# Reading an antibody interface on a DUF1894 protein, swap by swap

The target is a DUF1894 domain-containing protein, and the sequence shown may be just one domain of it.

Target sequence: MAEPSFTIPVRPTRTYPYSGGVEYEGETLFRLVPDAERSNDDLADLVETVLAAGPYRYGDFLNLPMALYLVRDEETHDVFRVSIRSGCIRFHVLPETDSEGLRAMYERIDDRTDVDWQVECETSEQ

The site lies mainly on strands and nearby loops, where aromatic and aliphatic side chains sit among several arginines. The binder is an antibody Fv.

Starting sequence: VH: EVQLVESGGGLVQPGGSLRLSCAASGFTIIIASIHWVRQAPGKGLEWVASIFIVEALISYADSVKGRFTISADTSKNTAYLQMNSLRAEDTAVYYCARYDFGFWKTRHGPEYEFYWGQGTLVTVSS VL: DIQMTQSPSSLSASVGDRVTITCRASQSISNYLAWYQQKPGKAPKLLIYSATTLQSGVPSRFSGSRSGTDFTLTISSLQPEDFATYYCQQFNSTTLTLTFGQGTKVEIK

The predicted pose of the binder on its target:
Amino acid sequence: MAEPSFTIPVRPTRTYPYSGGVEYEGETLFRLVPDAERSNDDLADLVETVLAAGPYRYGDFLNLPMALYLVRDEETHDVFRVSIRSGCIRFHVLPETDSEGLRAMYERIDDRTDVDWQVECETSEQ
Amino acid sequence: EVQLVESGGGLVQPGGSLRLSCAASGFTIIIASIHWVRQAPGKGLEWVASIFIVEALISYADSVKGRFTISADTSKNTAYLQMNSLRAEDTAVYYCARYDFGFWKTRHGPEYEFYWGQGTLVTVSS
Amino acid sequence: DIQMTQSPSSLSASVGDRVTITCRASQSISNYLAWYQQKPGKAPKLLIYSATTLQSGVPSRFSGSRSGTDFTLTISSLQPEDFATYYCQQFNSTTLTLTFGQGTKVEIK
């Protein structure tokens, strides 16, 4: 089966307007959909296991009621977010995110399970 | 070596404006939470403003809301504090600091990020 | 807004003394509390974070504790280099705001 490319069709940009902090323009999100239903807790455990074993620096700094990790890949230097929602793993693209970093994490996830993943891409532009 | 170096302080008249810079080295500000803290002569520490750049989260002390703006230029690895409508009570040494809202996890254990600059003096007087 | 009431505002002590400094929060907070040491003309130095955890490189004579809304910094045996001003600092994760106590000056007796 074809390997997901994680090509980023809309790269978010970060701007620093003089009148106020940080603004983002553009959005890309990848959803990793398992071929069989999985609970959010099971997916969060899988993601945490991958993060804890890999070359990642990660944290959940907002204390939200759902798993939402800020991730830096110390080997590729990619920065992205990972969340668990609605039975899917979601990769949130940031300006520092390249396809290589997303593919690397996807491969580590895929290596730890027999799940067949459908990778779906969502975008929005401004 | 990690450093935070403030600059841009000086003497300014009431109602004037000044922009402080906080140049970081030894880490990327992209994943950091950067804070401005001030200390009036002979007084205690007072928090002014914070930015968590990657998440575009910004907060201000009530005493500076509407007058001060925190921002960053990640290409220069530098945070800024734009101070407008300055008052005599804004006279202080202004420190920038890194204090993340939580701790980073890695495969080598937790990592803790706390750093302070040397401060820059702002004097607001006629 | 959460207010931090730090006490005492100053104290005099001799080398070898046990020193205790308290911060009281105006309402219940989590363990998001830090203790700092500041010497004249210097930036603050972190001693304790998460209310009780000693920062790397900080001597073990420093400790932090919590009872409800009361947070305590203890120096078990005061040393000459410990004469400084100490601040508590809390982080309100709901409003993303920080608050410092007014400070405690520790002076040689």

Every structure and outcome here is computed, and none comes from a binding experiment. H: marks the heavy chain and L: the light chain, while residues without a prefix belong to the target. Numbering runs sequentially along each chain rather than following an antibody scheme.

At the start, the heavy chain carries the interface. In CDR-H1, H:Ile30 and H:Ile31 rest against Glu96 and Arg72. CDR-H2 covers Val22, Phe61 and Leu70, and its H:Glu55 forms a salt bridge with Arg81. In CDR-H3, H:Trp104 lies across Arg57, Tyr58, Phe61 and Leu70, and the backbone of H:Lys105 hydrogen-bonds to that of Tyr58. Each variant is compared with the parent sequence, meaning the best design so far.

## H:I30V + H:K105Y

Predicted affinity increases, and this variant becomes the parent sequence. The shorter valine in CDR-H1 still meets Glu96. In CDR-H3, tyrosine keeps both the packing and the backbone hydrogen bond that lysine had with Tyr58. The gain may come from CDR-H2, which picks up contacts with Arg14, Val22 and Arg81, but neither swap can be credited alone.

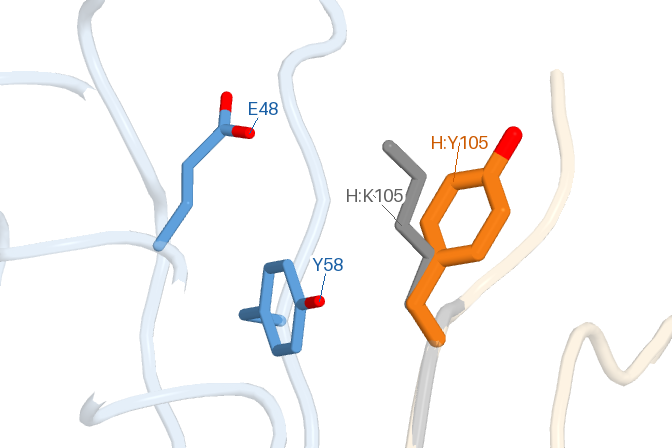
H:K105Y beside Glu48 and Tyr58, with the old side chain in gray, the new one in orange and target residues in blue. Dashes in these pictures mark polar contacts in a single prediction; a bond that most other predictions lack is treated as absent in the text.

## H:F52Y + H:F103I + H:W104F

Predicted affinity decreases sharply. In CDR-H2, H:Phe52 sits against Phe61 and Leu70, whereas tyrosine only grazes Phe61. In CDR-H3, position 103 makes glancing contact before and after, and the smaller ring at 104 gains Gly59 but loses Leu70. Leaving that hydrophobic side chain less covered is a plausible cost.

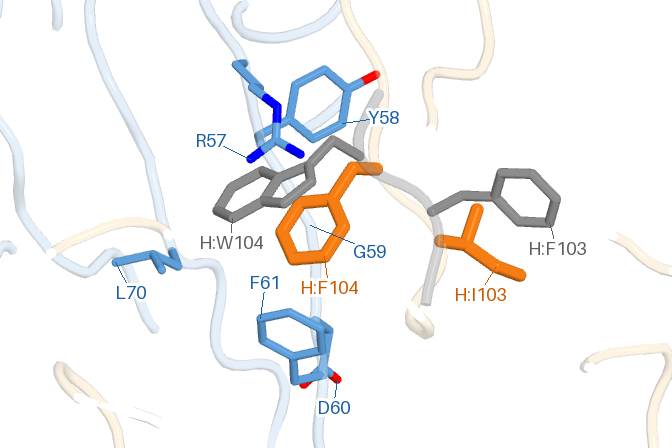
H:W104F and H:F103I with target residues Arg57 to Phe61 and Leu70.

## H:Y105K + H:R107P

This CDR-H3 pair brings a large decrease in predicted affinity. Lysine preserves the Tyr58 contacts, but proline loses the hydrogen bond from H:Arg107 to the Gly54 backbone and only brushes Tyr56. Farther away, H:Ile31 leaves Val79 and H:Phe52 leaves Phe61, so the cost may be spread across the interface.

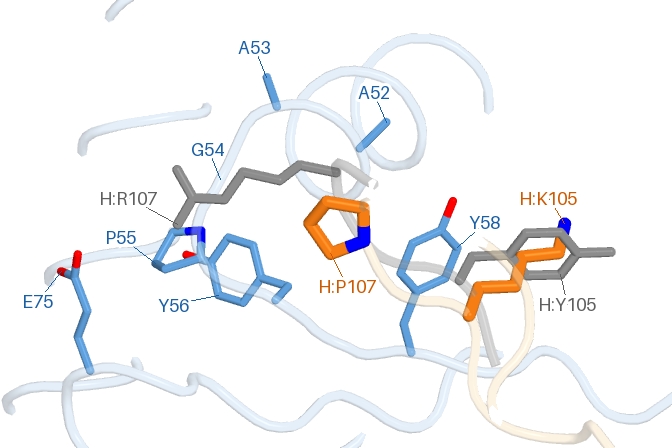
H:Y105K and H:R107P with target residues Ala52 to Tyr56, Tyr58 and Glu75.

## H:I51Y + H:I58G + H:Y105Q

Again predicted affinity decreases steeply. In CDR-H2, tyrosine turns the faint contacts of H:Ile51 into packing with Tyr16 and Gly21, plus a hydrogen bond to the Gly21 backbone. Glycine at 58, however, gives up the isoleucine's hold on Gly21 and Val22, and the loop also loses contacts with Arg14 and Arg81. Glutamine at 105 keeps the Tyr58 contacts, making CDR-H2 the likelier source of the loss.

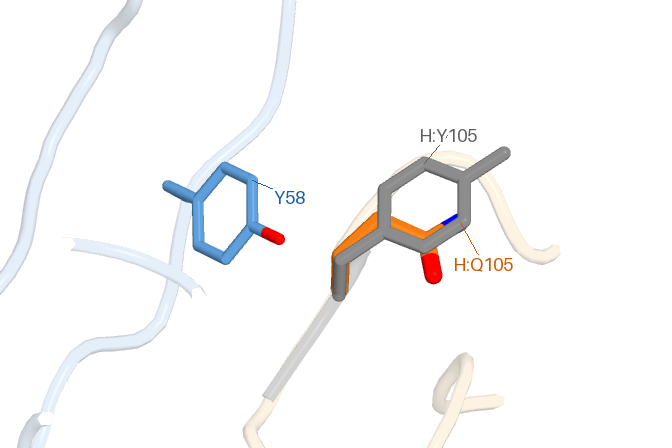
H:Y105Q next to Tyr58.

## H:V54N + H:I58K + H:R107K

Predicted affinity decreases greatly, and the variant cannot be placed reliably on the target. In the parent sequence, H:Val54 lies against Leu70 and Leu94, H:Ile58 against Gly21 and Val22, and H:Arg107 bonds to the Gly54 backbone. Polar side chains may suit the two hydrophobic CDR-H2 sites poorly, but there are no trustworthy new contacts to check this against.

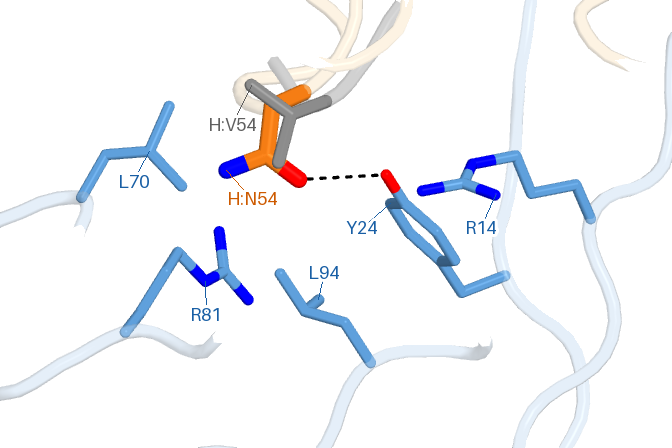
H:V54N among Arg14, Tyr24, Leu70, Arg81 and Leu94.

## H:T28D + H:E55A + H:Y105K

Here predicted affinity increases, and all three swaps enter the parent sequence. In CDR-H1, threonine hardly reaches Arg72, whereas the negatively charged aspartate forms a salt bridge with it. Alanine at 55 gives up Leu62 and the Arg81 salt bridge and settles against Phe61. Lysine keeps the Tyr58 contacts. Since H:Y105K also appears in a much weaker-scoring combination, its partners evidently matter.

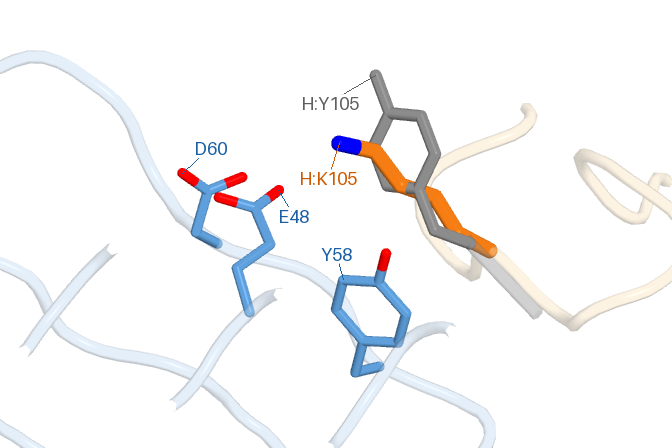
H:Y105K with Glu48, Tyr58 and Asp60.

## H:I53F + H:A55L + H:L57A

These CDR-H2 swaps decrease predicted affinity. The larger residues at 53 and 55 simply keep their existing partners, Arg14 and Phe61. Trimming H:Leu57 removes its Phe61 contact and leaves only a light touch on Val22. H:Phe103 also comes off Asp60 and Phe61, so poorer coverage of the Phe61 region may outweigh new contacts at Val22.

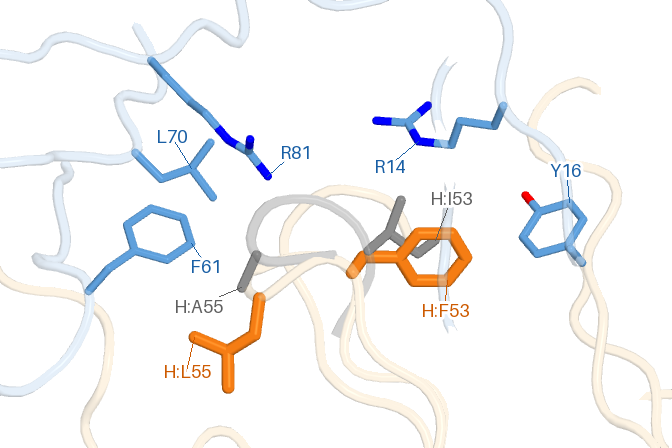
H:I53F and H:A55L with Arg14, Tyr16, Phe61, Leu70 and Arg81.

## H:V30W + H:A56W + H:K105W

With a tryptophan added to each heavy-chain CDR, predicted affinity decreases drastically and no dependable binding geometry emerges. The replaced residues contact Val79 and Glu96 (position 30), Val22 (56) and Tyr58 (105). Crowding is a reasonable guess, especially where valine and alanine stood.

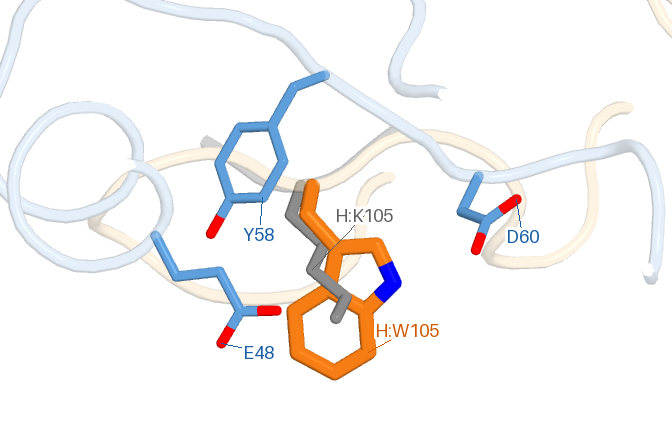
H:K105W near Glu48, Tyr58 and Asp60.

## H:A56F + H:I58L + H:F103M

A large decrease in predicted affinity follows. Phenylalanine at 56 extends alanine's Val22 contact to Tyr24 and Arg81, and leucine at 58 keeps the isoleucine's partners. In CDR-H3, though, H:Phe103 now spans Gly59, Asp60, Phe61 and Leu70, and methionine retains only Phe61. H:Val54 also loses Val79 and its backbone bond to Arg81. The new ring may gain its contacts at a neighbor's expense.

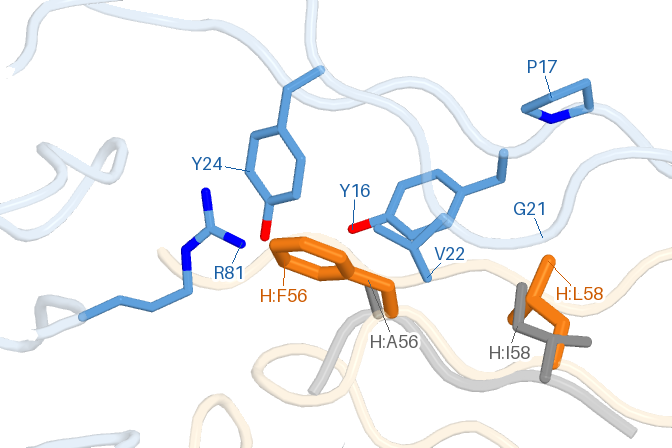
H:A56F and H:I58L with Tyr16, Gly21, Val22, Tyr24 and Arg81.

## H:I31E + H:E111H

Predicted affinity decreases. Glutamate in CDR-H1 makes salt bridges with Arg57 and Arg72, where isoleucine offers only packing. Meanwhile, histidine in CDR-H3 rests against Arg57 but loses the salt bridge of H:Glu111. Moving the charge does not pay, perhaps because a carboxylate at 31 must shed water to occupy a site that suits a nonpolar group.

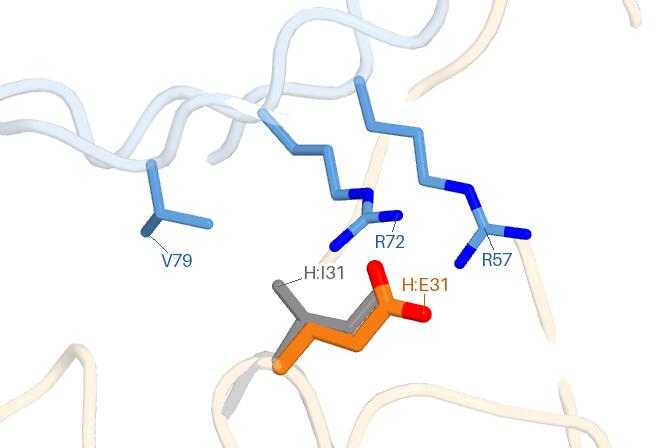
H:I31E with Arg57, Arg72 and Val79.

## H:D28A + H:K105V + H:R107H

The result is a decrease in predicted affinity. Alanine cannot maintain the salt bridge with Arg72, and H:Glu111 loses its own with Arg57. Valine at 105 keeps the Tyr58 contacts. Histidine at 107 replaces arginine's loose contact with packing on Ala53 and hydrogen bonds to the Ala52 and Gly54 backbones. These gains apparently fail to offset the losses, which include contacts at Val22 and Phe61.

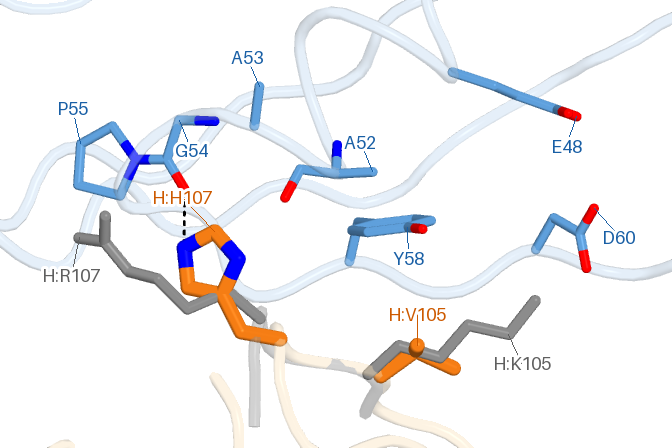
H:K105V and H:R107H with Glu48, Ala52 to Pro55, Tyr58 and Asp60.

## H:I53N + H:L57I + H:F103H

Predicted affinity decreases for this variant too. Asparagine at 53 loses the Arg14 contact, and neighboring H:Val54 loses its backbone bond to Arg81. Isoleucine at 57 still meets Phe61. Histidine at 103, like methionine, keeps Phe61 but not Gly59, Asp60 or Leu70, suggesting that this surface prefers a broad nonpolar ring.

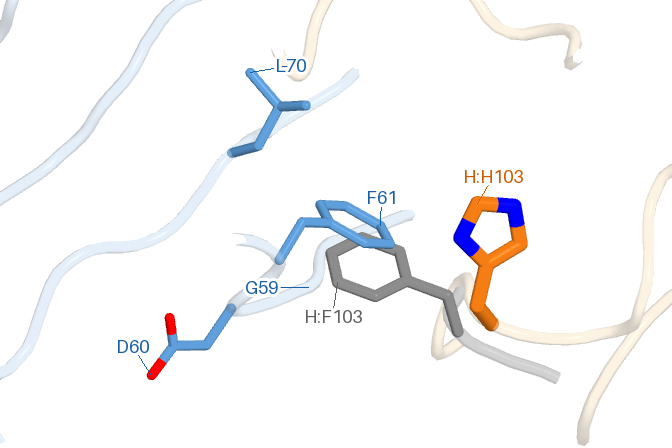
H:F103H with Gly59, Asp60, Phe61 and Leu70.

## H:A55Y + H:R107W

Predicted affinity decreases markedly. Tyrosine in CDR-H2 reaches beyond Phe61 to Leu64, and tryptophan in CDR-H3 leaves arginine's loose position near Gly54 to lie on Tyr58 and Gly59. The antibody shifts on the target, with H:Val54 leaving Val79 and H:Phe103 leaving Gly59 and Asp60. The added bulk probably disturbs the existing fit.

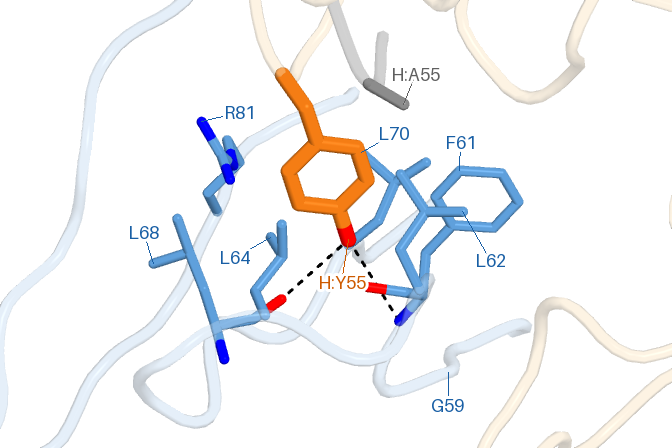
H:A55Y with Gly59, Phe61, Leu62, Leu64, Leu68, Leu70 and Arg81.

## H:V54G + H:Y99D + H:R107P

Predicted affinity increases, making this the new parent sequence. Glycine in CDR-H2 surrenders valine's contacts with Leu70 and Val79 but keeps the backbone bond to Arg81. In CDR-H3, position 99 has no stable target contact before or after, and proline at 107 is as peripheral as arginine.

Elsewhere, H:Phe52 gains Leu70, H:Trp104 gains Arg72, and the backbone of framework H:Gly66 bonds to Tyr18. The antibody may be seating better, though the contacts do not reveal which swap is responsible. H:R107P also belongs to an earlier variant that fares badly, so proline is no general remedy.

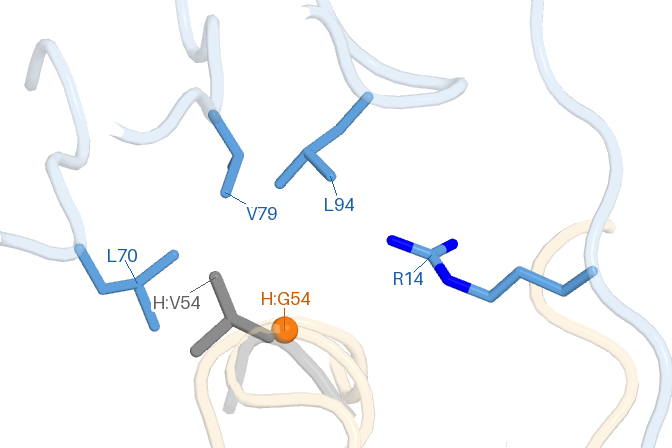
H:V54G with Arg14, Leu70, Val79 and Leu94.

## H:V30L + H:A55L + H:W104F

Predicted affinity decreases by a wide margin. Leucine at 30 keeps Val79 and Glu96, and leucine at 55 adds Leu70 to Phe61. Yet H:Phe52 loses Leu70 and H:Gly54 loses its bond to Arg81, which hints at crowding in CDR-H2. Phenylalanine at 104 gains Gly59 but loses Arg72. Both variants carrying H:W104F fare much worse, though neither tests it alone.

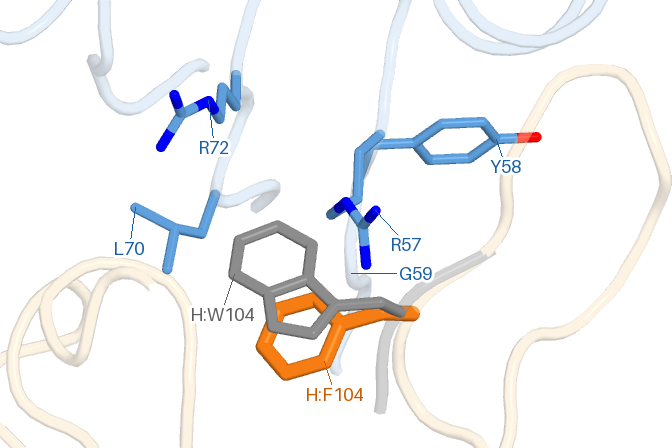
H:W104F with Arg57, Tyr58, Gly59, Leu70 and Arg72.

## The resulting design

The best design overall comes from H:V54G + H:Y99D + H:R107P. It differs from the start by H:T28D + H:I30V + H:V54G + H:E55A + H:Y99D + H:R107P, with lysine restored at 105. Its predicted affinity is greatly increased over the start, and its interface is modelled with confidence.

Final sequence: VH: EVQLVESGGGLVQPGGSLRLSCAASGFDIVIASIHWVRQAPGKGLEWVASIFIGAALISYADSVKGRFTISADTSKNTAYLQMNSLRAEDTAVYYCARDDFGFWKTPHGPEYEFYWGQGTLVTVSS VL: DIQMTQSPSSLSASVGDRVTITCRASQSISNYLAWYQQKPGKAPKLLIYSATTLQSGVPSRFSGSRSGTDFTLTISSLQPEDFATYYCQQFNSTTLTLTFGQGTKVEIK

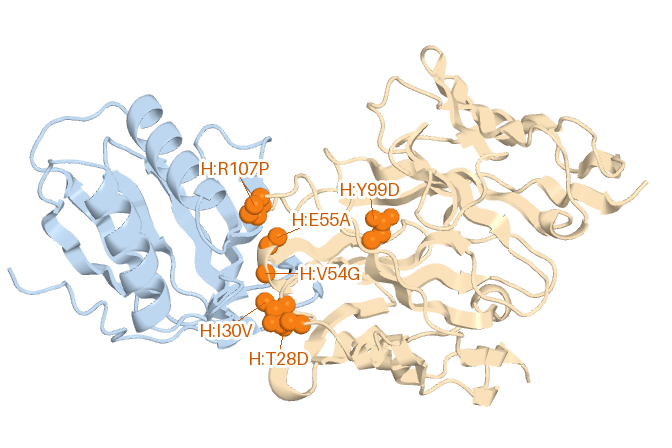
The whole final complex, with the target in pale blue, the binder in pale orange and side chains that differ from the start as orange spheres.

## What this target wants from a binder

Because every variant combines swaps, these preferences are inferences. The predictions favor an aromatic core, with H:Phe52, H:Phe103 and H:Trp104 sharing Leu70. H:Phe103 also covers Gly59 and Phe61, while H:Trp104 reaches Arg57, Tyr58 and Arg72. Around this core, they favor aliphatic side chains: H:Val30 and H:Ile31 at Val79, H:Ile53 at Arg14, and H:Ile58 at Gly21 and Val22.

Small residues are preferred at heavy-chain positions 54 to 56, where the backbone bonds to Arg81 and alanines meet Phe61 and Val22. Position 105 holds Tyr58 through a backbone bond that survives several different side chains, and in the final model its lysine also pairs with Glu48. Acidic partners suit the target's arginines, as with H:Asp28 at Arg72 and H:Glu113 at Arg57, although H:Arg98 remains close to the like-charged Arg57.

The predictions argue against shrinking H:Trp104, replacing H:Phe103 or H:Ile58, enlarging H:Val30, H:Ala55 or H:Ala56, and putting polar groups in place of the aliphatic contacts. Above all, they favor preserving the fit of the whole interface over adding contacts at one residue.